Scientist: How does a small protein grip a site where greasy side chains lie among charged ones and exposed backbone? It has to cover the former without leaving the latter short of partners. Our target is a GNAT family acetyltransferase from Clostridia.

The target sequence is: MNIDNLKIRNAKIDDIEKILEIEHNSFAKNICEDKQVFIDRIETFNEGFLVAEYENEIIGYICSEIWPYNENIKESSFLLNHSIKESHKANGNELYISSFAISPKARKYGIGKILFNYLIDNVNKLVSNPKSLLLVVAENWITARNIYLKKGFIEICILKDFFDYGNIEPFKADGIVMRKLLNYNYTHEK

The starting minibinder, of 91 residues, is: GYEVRKYAFEYEAEDGTYIVYARVTEDFDKNLFYVMLVVYRPDDSIDPVYDVPAIYDPDEDVLTMFGKGYSEEDLAFAKPIIEEVLRRAAE

Co-folded model of the target and the binder:
């Protein structure tokens, strides 16, 4: 793969079947979210929904929504299949990364880092008064957790058995909620 | 009943060193081993290069790998890593 041919762009509704293919190839059935959830994410907060495209093929995606910052985490906020139409608040201050997947065939090339950085480096354009970034990562993705720690995230909450790999009993993993507080004094120019 | 064991080790392949994290669940009722495998390059990568679950049946000596979207070459690379994990679990 020549990384110079990688394009990052906002998702379109026409991308939905390819996004779902990546979702279904990346996660067990019980972890996958419904088609309508992804449609609503594209329609509600398109600016925070990115795809990585290589040779006209979508090979990864990252999507997000804006939440009000709350010092006290509500575990029910993280439920799979929750409605972005209800949870997203355009005037909030926290960017929650709701789903993030790289096609298995494309995982050897560092594309996840590129997508992640593209999203979070633009947080000031996505959120009018950004205070924090928020994500959930599987407990067994140890290297990813360490990378997030190095980037200034801290582990704030454990969602017990959040990742249910259920089509292969008894595979479950805790979800680790990680938050990075942002310390900006100025808004950068475009 | 179940017994869960966790492993973390470096695995030497021809193209370099990989970091392996594995969870093995032994199901005593079904006499099966369930393997969750996550493999990373030692670089600064958020996405793992392999995330391949498997089931091993010791009675039939059959390993079933559930790596949707991976090529046959990728699954062939992951198989000996899963076998090493199972070898450690048998000790």
């Amino acid at each position: 793969m020549n990384i110079d041919n990688l394009k990052i762009r906002n998702a379109k509704i026409d991308d939905i079947e390819k996004i779902l293919e990546i979702e279904h190839n990346s996660f067990a059935k019980n972890i996958c979210e419904d088609k309508q959830v992804f449609i609503d994410r594209i329609e509600t907060f398109n600016e925070g929904f990115l795809v990585a495209e290589y040779e006209n093929e979508i090979i990864g995606y990252i999507c997000s929504e804006i939440w009000p910052y709350n010092e006290n985490i509500k575990e029910s906020s993280f439920l799979l299949n929750h409605s972005i139409k209800e949870s997203h608040k355009a005037n909030g201050n926290e960017l929650y990364i709701s789903s993030f997947a790289i096609s298995p065939k494309a995982r050897k090339y560092g594309i996840g880092k590129i997508l992640f950085n593209y999203l979070i480096d633009n947080v000031n354009k996505l959120v009018s008064n950004p205070k924090s970034l928020l994500l959930v990562v599987a407990e067994n993705w140890i290297t990813a957790r360490n990378i997030y720690l190095k980037k200034g995230f801290i582990e704030i909450c454990i969602l017990k058995d959040f990742f249910d790999y259920g089509n292969i009993e008894p595979f479950k993993a805790d979800g680790i909620v990680m938050r990075k507080l942002l310390n900006y004094n100025y808004t950068h120019e475009k | 009943g179940y017994e869960v064991r966790k492993y973390a080790f470096e695995y030497e392949a021809e193209d370099g060193t990989y970091i392996v994290y594995a969870r093995v669940t032994e199901d005593f009722d079904k006499n099966l081993f369930y393997v969750m495998l996550v493999v990373y390059r030692p670089d600064d990568s958020i996405d793992p290069v392999y995330d391949v679950p498997a089931i091993y049946d010791p009675d039939e000596d059959v390993l079933t790998m559930f790596g949707k979207g991976y090529s046959e070459e990728d699954l062939a690379f992951a198989k000996p890593i899963i076998e090493e994990v199972l070898r450690r679990a048998a000790e």

Colleague: Every structure and binding effect here is computed, and would take experiments to confirm. Each variant is made from the incumbent, the best design so far, and compared with it. Mutations are always in the binder.

Scientist: Does P48I make the binder less effective?

Colleague: Yes, it is predicted to be less effective. This loop proline rests against the target's Trp141, and so does isoleucine. Elsewhere, binder Asp44 loses its salt bridge to target Lys113, and some packing disappears. Proline's rigid ring may help hold the loop in shape.

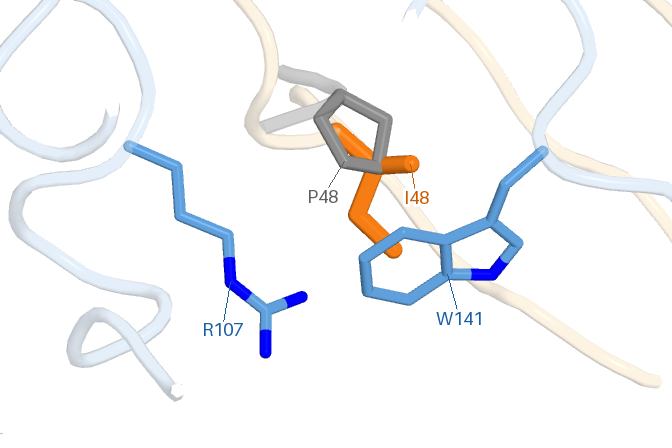
P48I beside target Arg107 and Trp141, with the old side chain gray, the new one orange and target residues blue. In every panel, a dashed line is a polar contact in that particular model; the discussion ignores those that don't recur across predictions.

Scientist: Is Y34V better, worse or the same as the incumbent?

Colleague: About the same in the predictions, so tyrosine stays. From strand 3 it covers the target loop from Ile168 to Phe171, whereas valine only grazes Ile168 and Glu169. The contacts don't explain why losing so much packing costs so little.

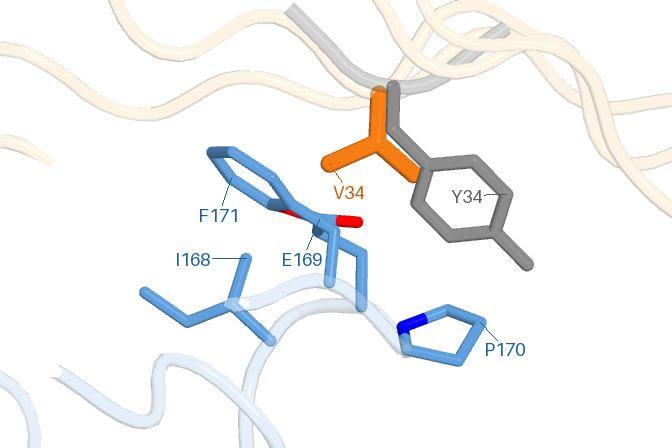
Y34V with target Ile168, Glu169, Pro170 and Phe171.

Scientist: Does D51I leave binding unchanged?

Colleague: No, predicted binding goes down. The aspartate on strand 4 only brushes target Arg107 and Trp141. Isoleucine settles against that tryptophan, but contacts with target Lys113 and Ile168 are lost elsewhere. A carboxylate may simply suit the nearby arginine and indole NH better than a hydrocarbon does.

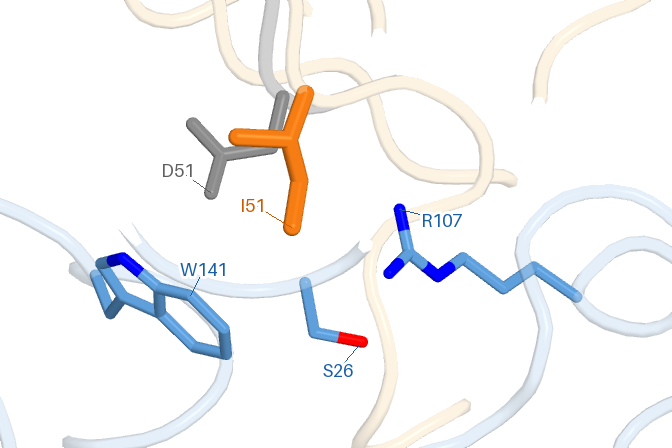
D51I with target Ser26, Arg107 and Trp141.

Scientist: Does Y21L improve binding?

Colleague: No, it makes modelled binding worse. Both side chains reach target Ile142 from strand 2, while binder Asp44 switches its salt bridge from target Lys113 to Lys150. A broad ring may cover this helix better, though the contacts don't settle it.

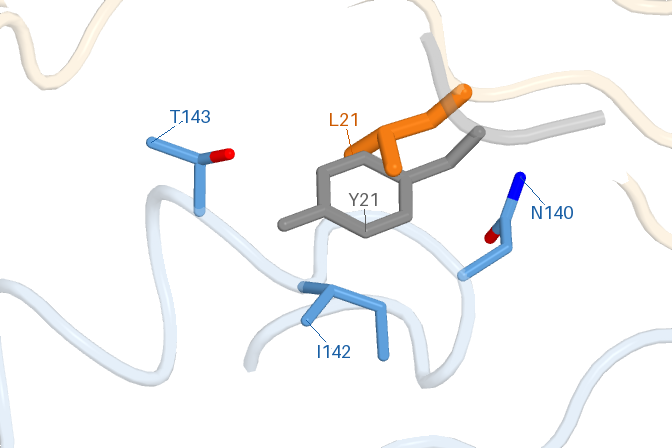
Y21L with target Asn140, Ile142 and Thr143.

Scientist: Does Y40Q weaken the binder?

Colleague: Yes, that is the prediction. The strand 3 tyrosine lies against target Trp141 and Thr143. Glutamine hydrogen bonds to that threonine's side chain and backbone but leaves the tryptophan. Hydrogen bonds, which compete with water, probably don't repay the lost aromatic packing.

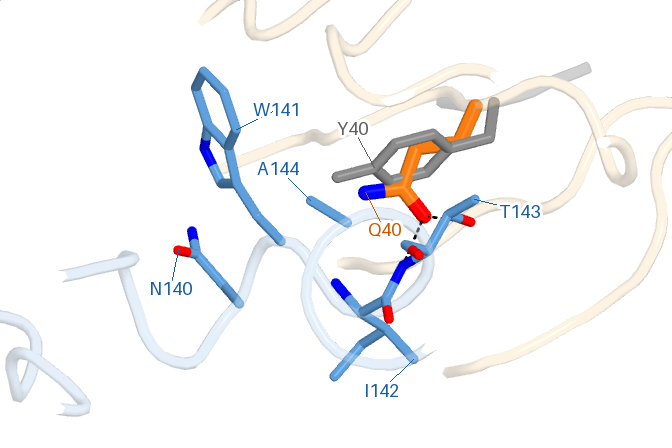
Y40Q with target Trp141, Thr143 and Ala144.

Scientist: How does M36Y compare with the incumbent?

Colleague: Its computed binding is about the same, and methionine is kept. That strand 3 residue touches target Tyr165 and Phe171, and tyrosine retains only Tyr165. Binder Arg23 picks up Phe171 while giving up its salt bridge to target Glu139, so the rearrangements may roughly cancel.

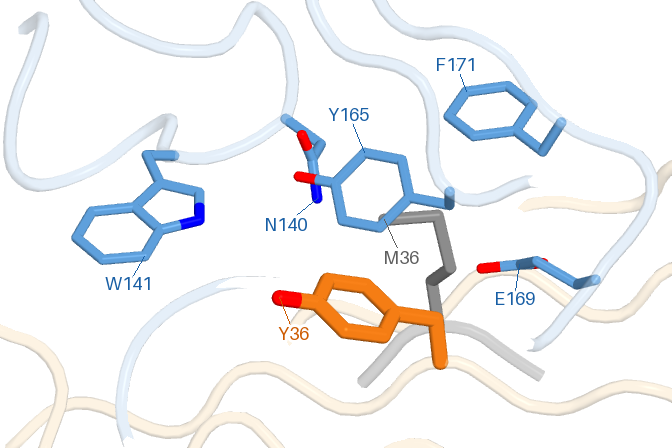
M36Y with target Trp141, Tyr165 and Phe171.

Scientist: Is binding unchanged by V49R?

Colleague: No, predicted binding falls sharply. The strand 4 valine sits against target Lys108. With arginine, the complex has no reliable arrangement from which to read contacts. A long, positive side chain plausibly fits badly beside that lysine and target Arg107.

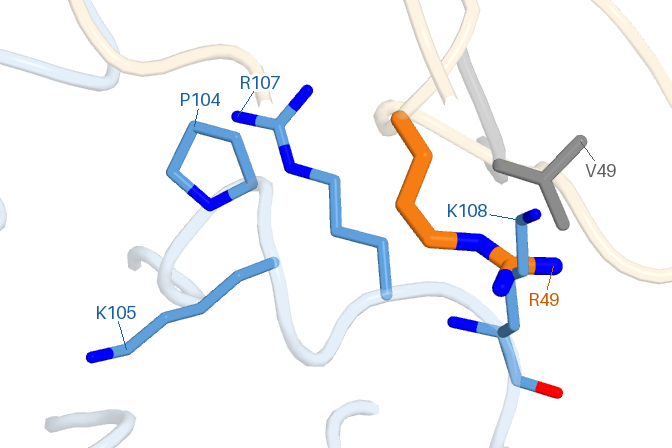
V49R laid onto the earlier design's pose, with target Pro104, Lys105, Arg107 and Lys108.

Scientist: Does D44K help binding?

Colleague: No, it is expected to bind worse. The loop aspartate pairs with target Lys113 and touches Ile147. Lysine keeps Ile147 and adds target Thr143, but trades the salt bridge for a like charge near target Lys150. Repulsion is a likely cause.

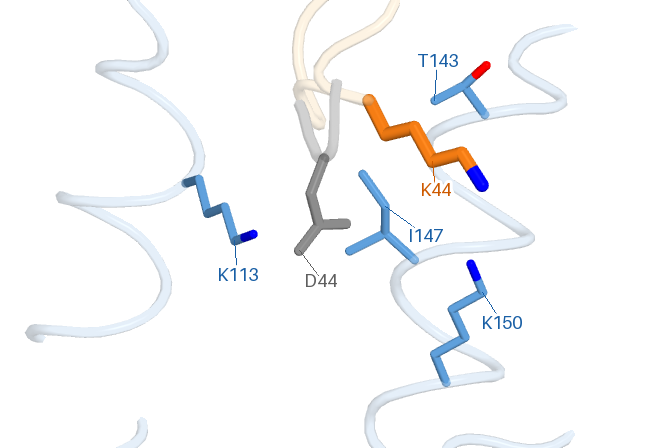
D44K with target Lys113, Thr143, Ile147 and Lys150.

Scientist: Does S45M render the binder less effective?

Colleague: Yes, far less, by prediction. This loop serine makes only glancing contact with target Thr143 and Ile147, and the methionine variant can't be placed with confidence. The loop may need something small or polar here, but that is conjecture.

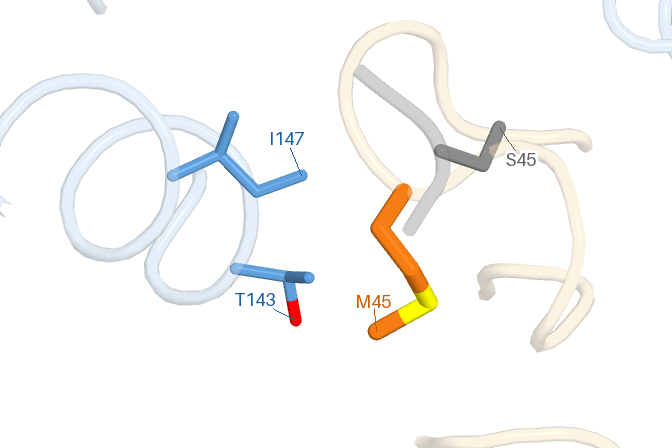
S45M with target Thr143 and Ile147.

Scientist: Is R23M better, worse or the same?

Colleague: About the same as modelled, so the starting design is still the incumbent. From strand 2, arginine forms a salt bridge with target Glu139 and a hydrogen bond to the Lys172 backbone. Methionine instead leans on target Glu139 and Asn140, and that packing may compensate.

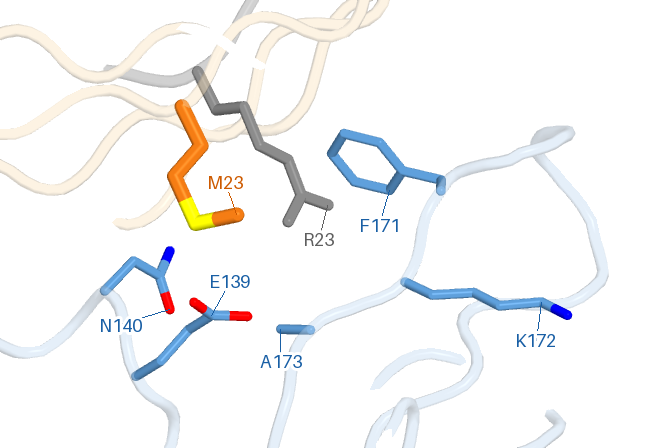
R23M with target Glu139, Asn140 and Lys172.

Scientist: Does I46L leave binding where it is?

Colleague: No, predicted binding goes up, and this becomes the incumbent. The loop isoleucine occupies a largely hydrophobic pocket formed by target Lys113, Phe116, Ile147 and Tyr148. Leucine keeps these and also reaches target Phe100. Branching farther from the backbone may let it sit deeper.

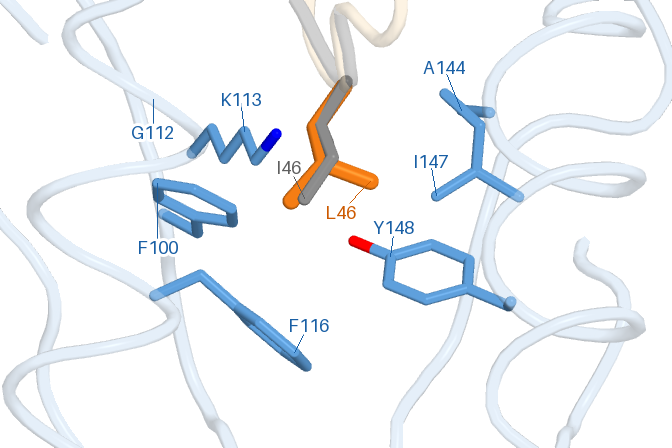
I46L with target Phe100, Lys113, Phe116, Ile147 and Tyr148.

Scientist: Does P48D improve on that?

Colleague: No, computed binding is far worse. Aspartate finds no lasting partner where proline meets target Trp141, and binder Val38 loses that ring too. This happens although binder Asp47 gains hydrogen bonds to the target backbone. With isoleucine also unfavorable, proline's shape seems to matter.

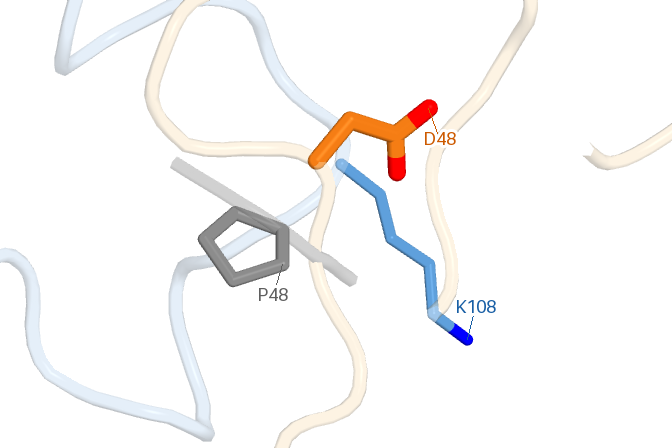
P48D, with the old binder laid onto the new pose and target Lys108 drawn.

Scientist: Does D51V make the binder less effective?

Colleague: Yes, much less in the predictions. In this incumbent, binder Asp51 both touches target Trp141 and hydrogen bonds to it. Valine offers only packing, and binder Arg23 also loses its bonds to the target backbone. Together with D51I, this suggests a need for polarity here.

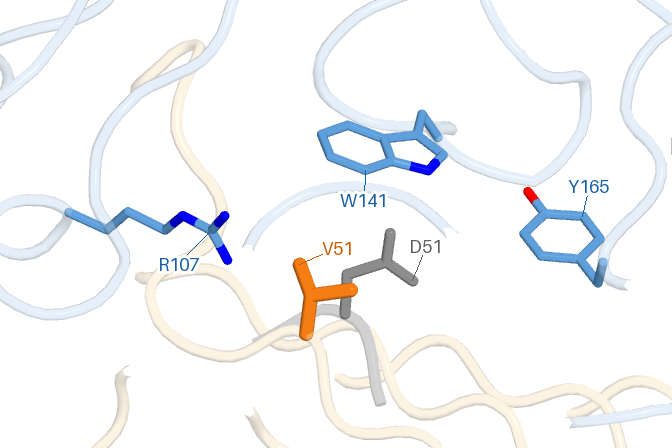
D51V with target Arg107, Trp141 and Tyr165.

Scientist: Where does Y2R stand against the incumbent?

Colleague: It is predicted to bind better, and is carried forward with I46L. The strand 1 tyrosine has no stable target contact at this stage. Arginine pairs with target Glu169 and lies against Pro170, while binder Phe66 gains target Phe171. These contacts alone can't tell us which change matters.

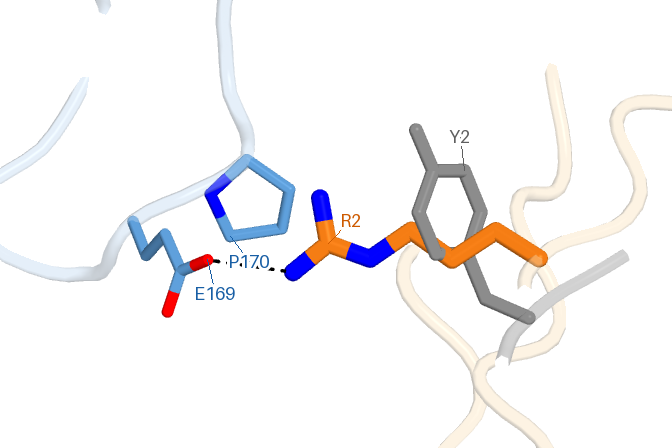
Y2R with target Glu169 and Pro170.

Scientist: Does binding stay the same with V38Y?

Colleague: No, modelled binding drops steeply. The strand 3 valine fits against target Asn140 and Trp141. Tyrosine keeps both and hydrogen bonds to the asparagine, but binder Arg2 and Arg23 lose their salt bridges. The bulky ring may push the sheet out of position.

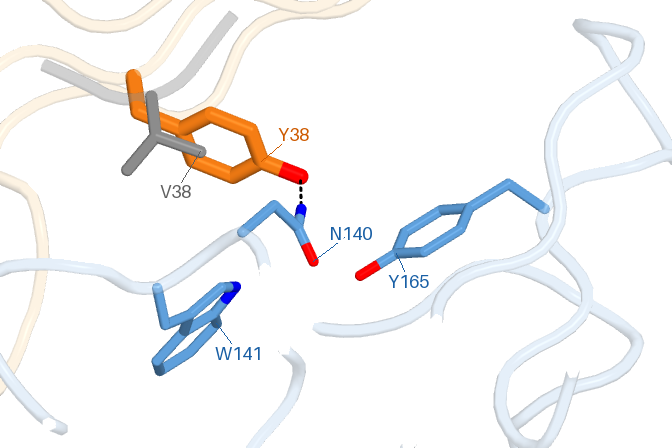
V38Y with target Asn140, Trp141 and Tyr165.

Scientist: Does R2I improve binding?

Colleague: No, it is computed to be roughly neutral, so arginine stays. Isoleucine gives up target Glu169 and Pro170 and finds nothing steady instead. The salt bridge therefore looks dispensable, and the earlier gain may owe more to removing tyrosine.

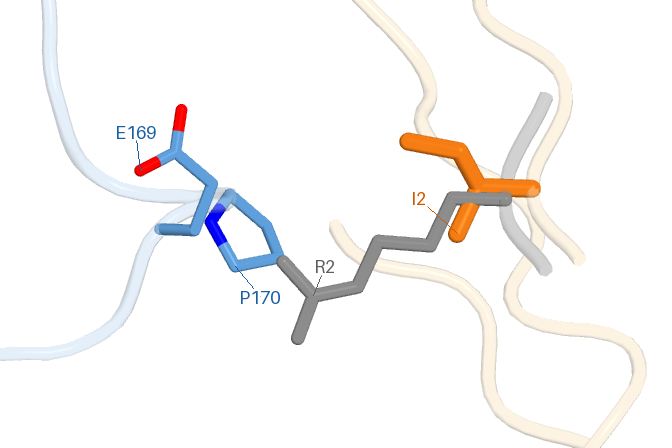
R2I with target Glu169 and Pro170.

Scientist: Does D47E render the binder less effective?

Colleague: No, it is predicted to be more effective, and becomes the incumbent. Both loop residues contact target Ile102 and Arg107, but glutamate adds hydrogen bonds to the backbone of target Ile111 and Gly112. Its extra methylene probably brings the carboxylate closer to the free NH groups at the start of that helix.

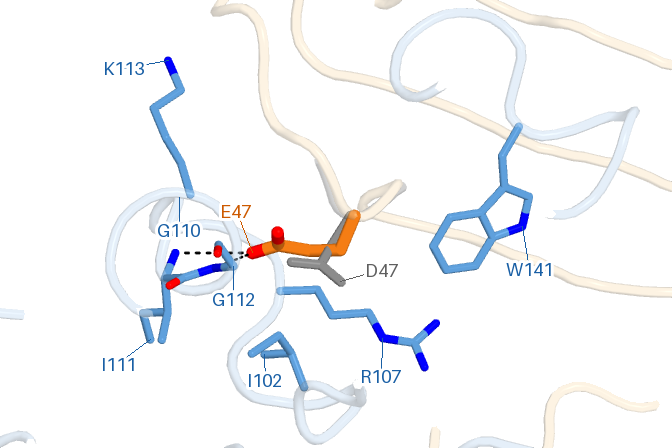
D47E with target Ile102, Arg107, Ile111 and Gly112.

Scientist: Is the reversal L46I better, worse or the same?

Colleague: About the same by prediction, and leucine is kept. Isoleucine now reaches target Phe100 too, missing only Ala144 among leucine's partners, though hydrogen bonds to target Thr143 and Phe27 are lost elsewhere. Leucine's earlier advantage seems to depend on context, and filling the pocket may be what counts.

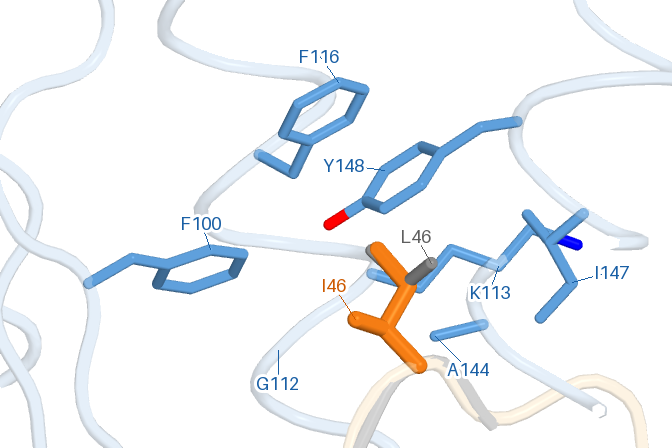
L46I with target Phe100, Phe116, Ala144, Ile147 and Tyr148.

Scientist: Which design is best overall?

Colleague: The one carrying Y2R, I46L and D47E. It is predicted to bind far better than the start, with a confidently modelled interface.

Its sequence is: GREVRKYAFEYEAEDGTYIVYARVTEDFDKNLFYVMLVVYRPDDSLEPVYDVPAIYDPDEDVLTMFGKGYSEEDLAFAKPIIEEVLRRAAE

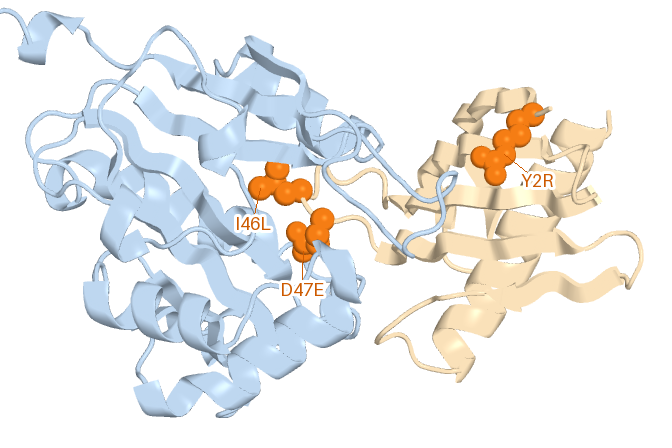
The final complex, with the target pale blue, the binder pale orange and the side chains changed by Y2R, I46L and D47E as orange spheres.

Scientist: So what does this target want from a binder?

Colleague: The predictions favor a loop that meets both sides of the site's chemistry. A branched hydrophobic residue at binder position 46 fills the pocket around target Phe100 and Phe116, while glutamate at 47 bonds to exposed helix backbone. Next to them, proline is favored at 48, serine at 45 and aspartate at 44.

Around target Trp141 to Thr143, they favor binder aromatics at 21 and 40, a compact valine at 38 and aspartate at 51. Binder positions 23, 34 and 36 tolerate the replacements tried, and position 2 does about as well with isoleucine as with arginine.

They argue against positive charge at binder positions 44 and 49, which face target lysines, against bulk at 38 and 45, and against hydrophobic residues at 51. A new hydrogen bond is no guarantee of better predicted binding when existing contacts are lost along the way.